# Fitting a minibinder to the bS18 N-acetyltransferase

The target is the [ribosomal protein bS18]-alanine N-acetyltransferase from Gammaproteobacteria: MSLSIANNLIIPLTQHDLPAIMQIERRAYDFPWTEKVFEDCLGGDYLCRGLYEKGELRAYAVLSIAVGECHILNVCVAPEFQGRGVASGFLLSLLDIARERQAEIVFLEVRASNIAALALYSKMGFSEIGRRNGYYRNGESREDALVLSLPLLS

The starting design is an 89-residue minibinder: MSEEEEGKRRVKEFIERLLRRHGLEDARISNDEVEAEEEKEEDDDYVYYYFYVEVETPKPIIFPFPFPYPPDGGFNTLTFKIRIRVKKR

Predicted complex (target, then binder):
Amino acid sequence: MSLSIANNLIIPLTQHDLPAIMQIERRAYDFPWTEKVFEDCLGGDYLCRGLYEKGELRAYAVLSIAVGECHILNVCVAPEFQGRGVASGFLLSLLDIARERQAEIVFLEVRASNIAALALYSKMGFSEIGRRNGYYRNGESREDALVLSLPLLS
Amino acid sequence: MSEEEEGKRRVKEFIERLLRRHGLEDARISNDEVEAEEEKEEDDDYVYYYFYVEVETPKPIIFPFPFPYPPDGGFNTLTFKIRIRVKKR
Repeated sequence: MSLSIANNLIIPLTQHDLPAIMQIERRAYDFPWTEKVFEDCLGGDYLCRGLYEKGELRAYAVLSIAVGECHILNVCVAPEFQGRGVASGFLLSLLDIARERQAEIVFLEVRASNIAALALYSKMGFSEIGRRNGYYRNGESREDALVLSLPLLS
Repeated sequence: MSEEEEGKRRVKEFIERLLRRHGLEDARISNDEVEAEEEKEEDDDYVYYYFYVEVETPKPIIFPFPFPYPPDGGFNTLTFKIRIRVKKR
């Protein structure tokens, strides 16, 4: 069953959530964002949102929304909840937030090798606008990022 | 004007506004830079039109600007796929 995630389950994150964010971030990525980066986002002009259920953080995102543009800077589902439709439901809720904040277009970057994420984003209507060569770390080498956009016209 | 032609106009206006915001102040999109896809979708309330736009810029633009990794450079060619929905009467 594909459920829309209720708005009351997706909450603004604060510095108090930082340990839970870092627990997930370090498990989810080979090259996680640092705690300092999250501290700066949580204290800045970013929208930091999390999905809590039964007292457990299951997903989080950092959005930048300004001048009619939304950039999804990080979106992460805890590994134990991946593959269960959480990502698609959470992303739909993030898009609703972007629309409510008057965004006309949403951008994100994704590793070219992340086939699952690319399939999800394509299904949501994202399409590639460009490629950033060697944008992401991959051990001692680099991996390209695909830059995707989703216009929110209508 | 047909719904497809109105959709193209809206897409052009949107892309022009976007490009101007990012430093291409004189941006104009011609009709032949906007291609309407033949396939349309609809539900009980709406018809959905899809447009493909490819734009050559006269100089690379840094767009969009991701955090935390600033890009090395910008793009000379930008592509967009845009959906317009039109309410049925």

The site is largely β-strand, with exposed hydrophobic side chains (I105, F107, I129, P151), an acidic pair (E69, E104) and an aromatic stretch involving W33 and Y135. The binder meets it with helix 1, strand 3 and a long loop rich in prolines and aromatics. All structures and binding effects here are computed, not measured. Each variant is made from, and compared with, the best design so far, called the template.

## The long loop and strand 3

As a result of F75D, much of the predicted affinity is lost. In the template, this loop phenylalanine lies against target G130, R131, R132 and V147. Aspartate might look like a natural partner for the arginines, but the variant has no reliable bound pose. The patch probably wants a broad nonpolar face, which a small, strongly hydrated carboxylate cannot supply.

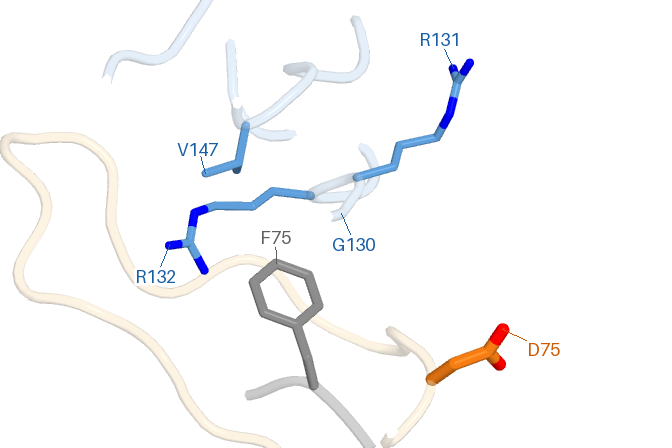
F75D, laid onto the template's pose beside target G130, R131, R132 and V147, with the old side chain gray, the new one orange and target residues blue. Dashes in these pictures mark polar contacts in a single prediction; the discussion ignores those that don't recur across predictions.

The P66L+Y69F+I82T variant's modelled affinity sinks far below the template's. Binder P66 has no consistent partner, Y69 rests on target Y135, and I82 on strand 3 covers target P151 and L153. The swaps free the loop backbone, remove a hydroxyl and put a polar group on a hydrophobic patch. Any could be costly, and the variant docks too uncertainly to tell.

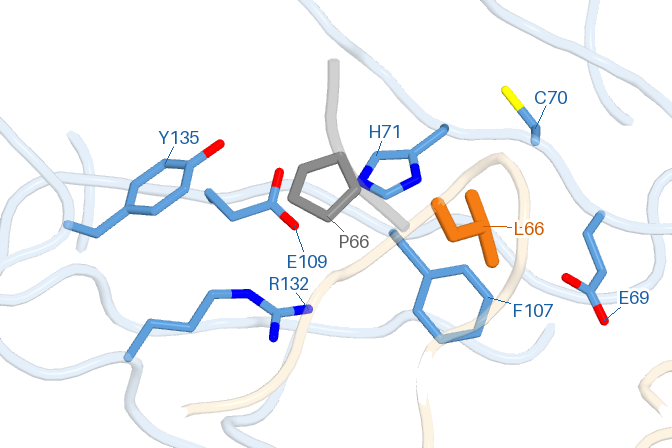
P66L, overlaid on the template's pose near target H71, F107, E109, R132 and Y135.

## Helix 1 and the acidic pair

Swap in R17E+L18I and the binder is predicted to end up much weaker. Its R17 forms a salt bridge with target E104, while its L18 touches target E69 and I105. Glutamate would turn that attraction into repulsion, and β-branched isoleucine suits a helix less well than leucine. Both are plausible causes, though no dependable pose emerges to inspect.

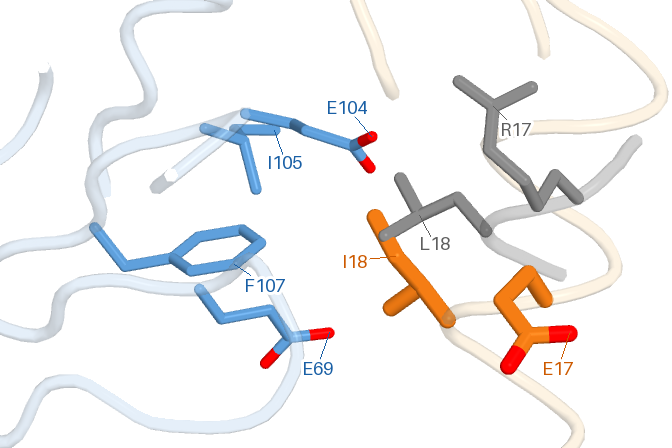
R17E+L18I with target E69, E104, I105 and F107.

With R21H+P64Y+T79I, the computed hold on the target is looser. Binder R21 bridges to target E69 and E104 and hydrogen-bonds to the backbone of V67, a network that short, mostly neutral histidine would struggle to keep. In the loop, P64 only grazes target H71, while T79 on strand 3 hydrogen-bonds to the backbone of target E128. The new contacts are unresolved, so the blame cannot be divided.

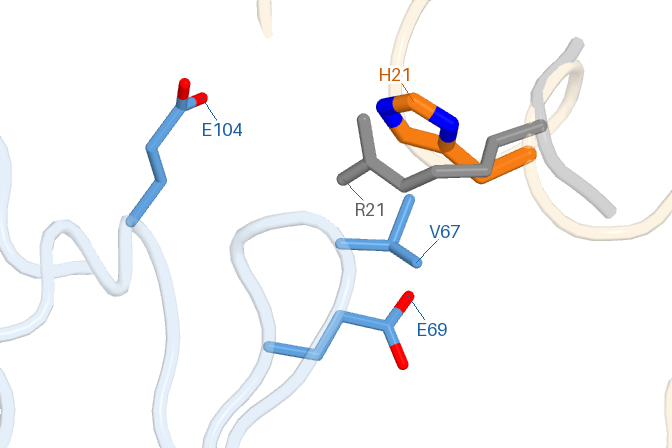
R21H with target V67, E69 and E104.

## Loop aromatics and the target's C-terminus

F63Y+F65Y on the binder brings predicted binding down relative to the template. Binder F63 sits on target F107 and I129, and binder F65 just brushes target H71. Each swap adds only a hydroxyl, yet the binder's placement becomes uncertain. Extra bulk or a buried polar group without a partner could be responsible, at either position.

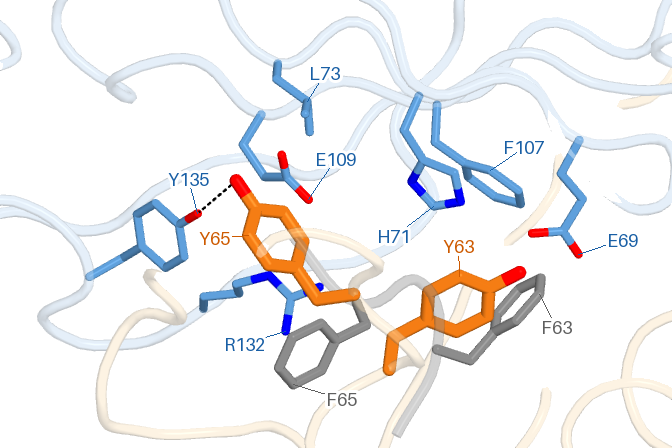
F63Y+F65Y among target H71, L73, F107, E109 and R132.

As a result of R10T, modelled affinity is lost. This helix 1 arginine barely reaches S154, the target's last residue, so its contacts do little to explain why the threonine variant finds no settled pose. Arginine's length, charge or helix propensity may matter.

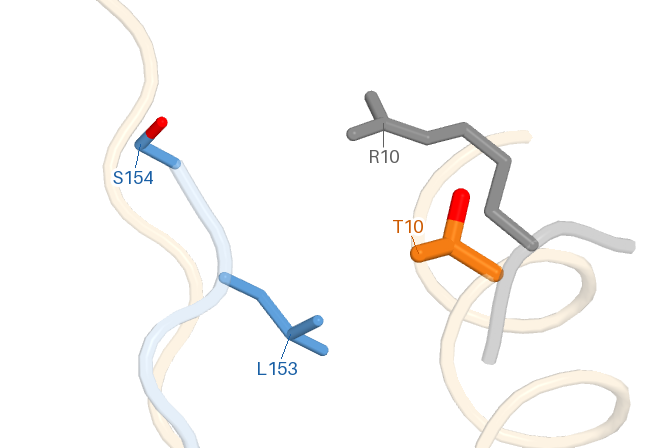
R10T beside target L153 and S154.

The F63L variant's predicted affinity rises above the template's. Leucine keeps the contact with target F107, gives up the one with I129, and gains a backbone hydrogen bond to target R132. A smaller, still nonpolar side chain may let the loop settle closer, which would also fit the earlier loss with tyrosine here. F63L is carried forward.

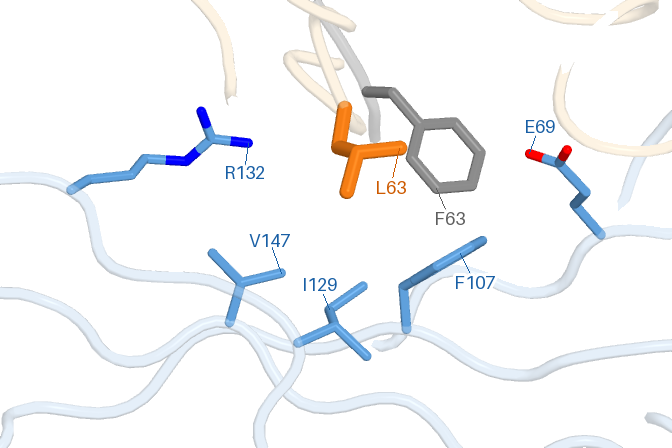
F63L with target F107, I129, R132 and V147.

## Helix 1 and strand 3 across the sheet

Swap in R21Y+F75M+I84Q and the expected result is a far weaker binder. Tyrosine cannot reproduce the salt bridges from binder R21 to target E69 and E104, and methionine replaces the flat ring lying along target G130 to R132. Binder I84, on strand 3, has no lasting contact in this template. That makes the first two swaps likelier suspects, but there is no trustworthy pose and neither is isolated.

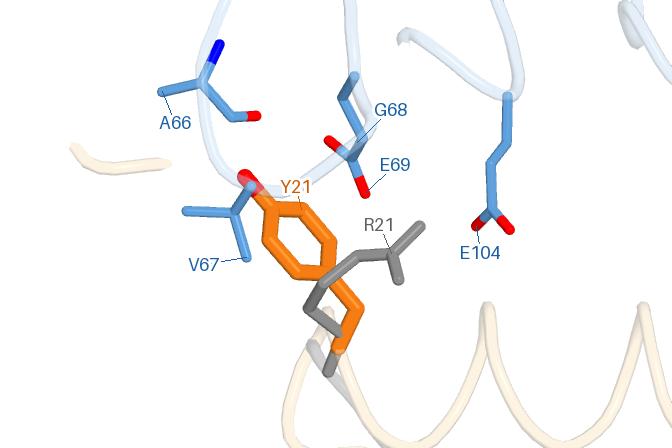
R21Y, laid onto the template's pose near target V67, E69 and E104.

The change F80A leaves the computed grip much looser. From strand 3, the phenylalanine spans target I105 and I129. A methyl group cannot fill that space, and the variant no longer docks convincingly, suggesting that the ring is a hydrophobic anchor.

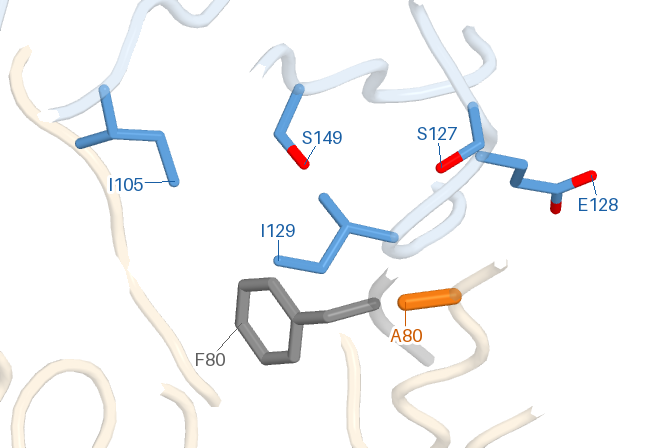
F80A with target I105, S127, E128, I129 and S149.

R10I on the binder sends predicted binding sharply down. In this template, the arginine hydrogen-bonds to the backbone of target S154. An isoleucine side chain cannot do so, and the complex becomes poorly defined. Both replacements tried here are uncharged and β-branched, so lost polar reach and a less stable helix are both possible explanations.

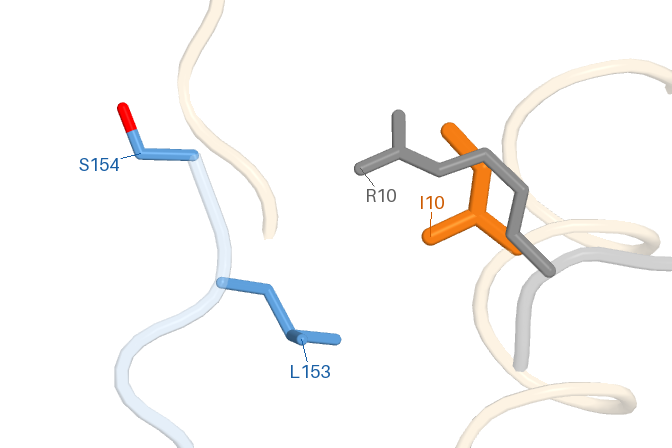
R10I beside target L153 and S154.

As a result of L18F, predicted affinity is gained. The helix 1 leucine touches only target I105 in this template, whereas phenylalanine reaches F107 too, probably covering the hydrophobic sheet more fully. Elsewhere, binder K81 picks up target S127 and binder F75 lets go of target V147. L18F joins F63L in the template.

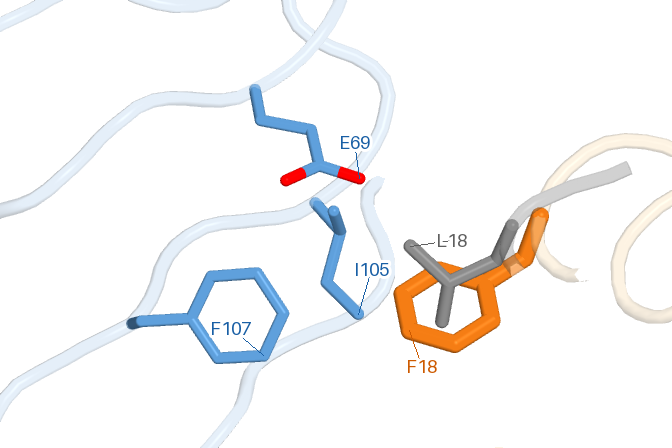
L18F with target E69, I105 and F107.

## The loop backbone and the end of strand 3

The E54L+P64G variant's computed affinity climbs above the template's. Binder position 54, on strand 2, has no steady target partner before or after. Binder P64 lies against target H71 and F107 with a backbone hydrogen bond to R132, whereas glycine only skims the surface.

Its neighbors gain, however: binder L63 now meets target I129, and binder F65 reaches target Y46 and S64, although binder P66 leaves target E109 and Y135. Glycine may free the loop to seat its hydrophobic side chains, but a contribution from E54L cannot be excluded. Both swaps are kept.

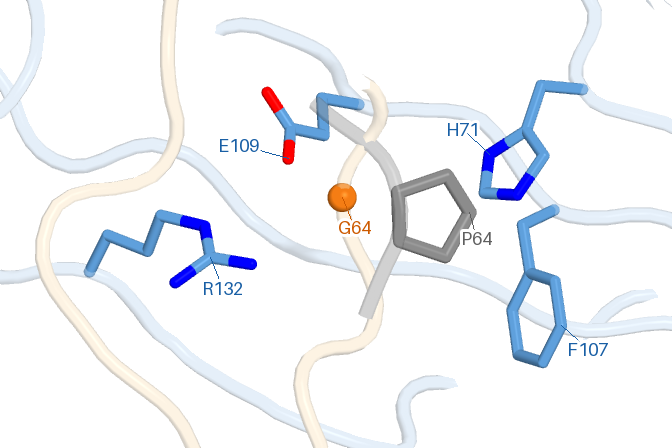
P64G with target H71, F107, E109 and R132.

Swap in E33N+I82V+R85P and the binder is predicted to end up stronger. Its loop position 33 makes no regular contact either way. On strand 3, valine keeps isoleucine's contacts with target P151 and L153, and proline rests against target S154, which arginine only grazed. Binder F67 also gains target D40, and binder F80 gains target I105. The gain may reflect a modest reseating of the interface, with no single swap to credit. All three enter the template.

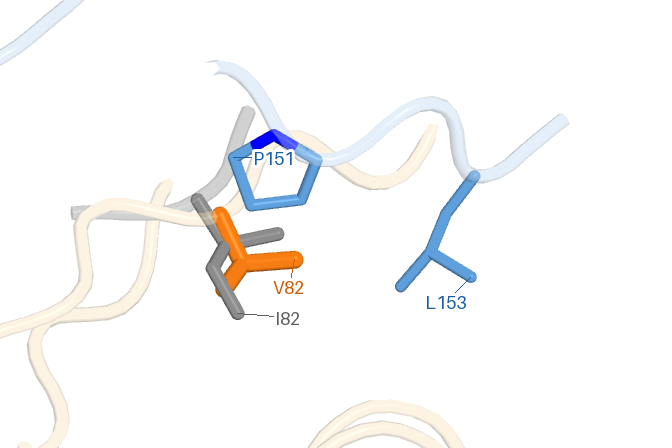
I82V against target P151 and L153.

## The helix face and the middle of the loop

With F14Y+F65A, the modelled hold is far looser. Binder F14, on helix 1, nestles among target E104, I105, P151 and L153, and binder F65 now contacts target Y46, S64, H71 and L73. One swap adds a hydroxyl in largely nonpolar surroundings, and the other deletes a well-packed ring. Either could explain why no clear pose remains.

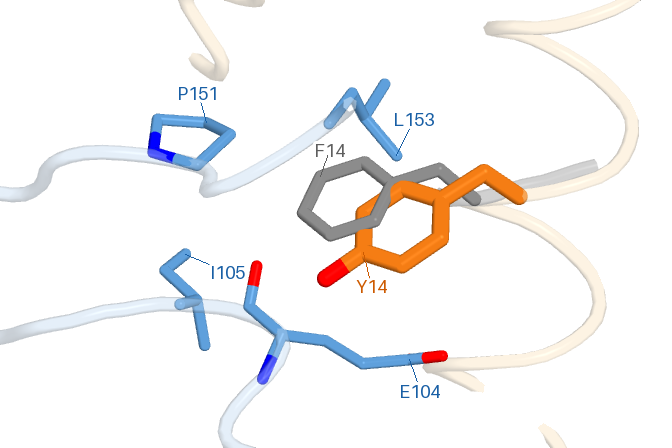
F14Y, overlaid on the template's pose among target E104, I105, P151 and L153.

P68F on the binder takes predicted binding down. The ring keeps proline's contacts with target W33 and V37 and adds Y46, while binder L63 gains a backbone hydrogen bond to target R132. But binder Y69 loses its backbone hydrogen bond to target Y135, and binder F67 and D72 lose their packing against target D40 and R132, respectively. Proline probably holds the loop in a shape that serves its neighbors.

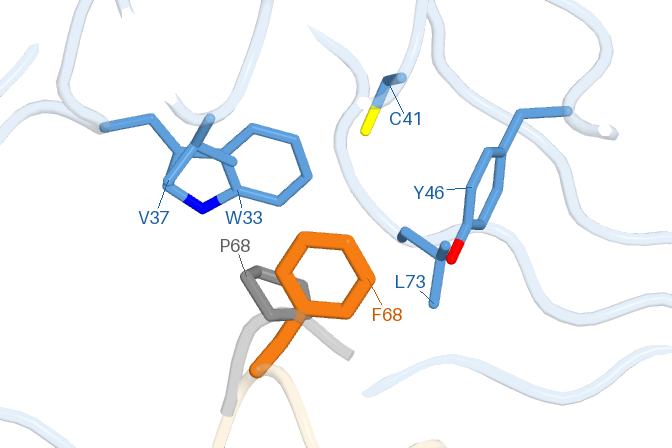
P68F with target W33, V37, C41, Y46 and L73.

As a result of P71D, computed affinity is lost. This loop proline lightly touches target R132 and Y135, while aspartate brushes only the arginine and forms no salt bridge. Binder Y69 gains packing on target Y135, but binder F67 loses target D40 and binder P68 loses target V37. Again the effect seems to travel through loop shape, and the template stands.

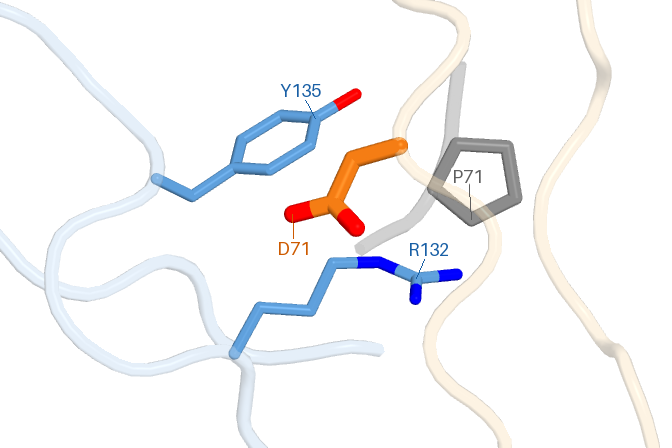
P71D near target R132 and Y135.

## The assembled interface

The best design carries L18F+E33N+E54L+F63L+P64G+I82V+R85P and is predicted to bind far better than the start, with a confidently modelled interface: MSEEEEGKRRVKEFIERFLRRHGLEDARISNDNVEAEEEKEEDDDYVYYYFYVLVETPKPIILGFPFPYPPDGGFNTLTFKVRIPVKKR

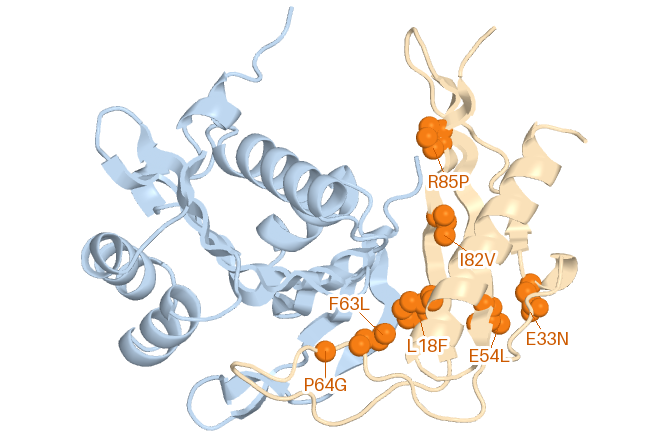
The whole final complex, with the target pale blue, the binder pale orange and side chains that differ from the start as orange spheres.

The predictions favor hydrophobic cover for the target's sheet, sized to each spot. On the binder, that means phenylalanine at 14, 18, 75 and 80, the smaller leucine at 63, and a nonpolar residue such as valine at 82. Single swaps support the choices at 18, 63, 75 and 80, while the others rest on contacts and combined swaps.

Around that core, they favor binder R17, R21 and H22 facing the target's E69 and E104, and binder R10 reaching the target's C-terminus. The loop does best with F65 and F67 against the region around target Y46, apparently helped by glycine at 64 and shaped by prolines at 68 and 71.

They argue against shrinking binder F80 to alanine, charging F75, putting β-branched residues at 10 or replacing those two prolines, and, less directly, against removing positive charge opposite the acidic pair. A loop swap is best judged by what happens to its neighbors, since a residue can gain contacts while predicted binding falls.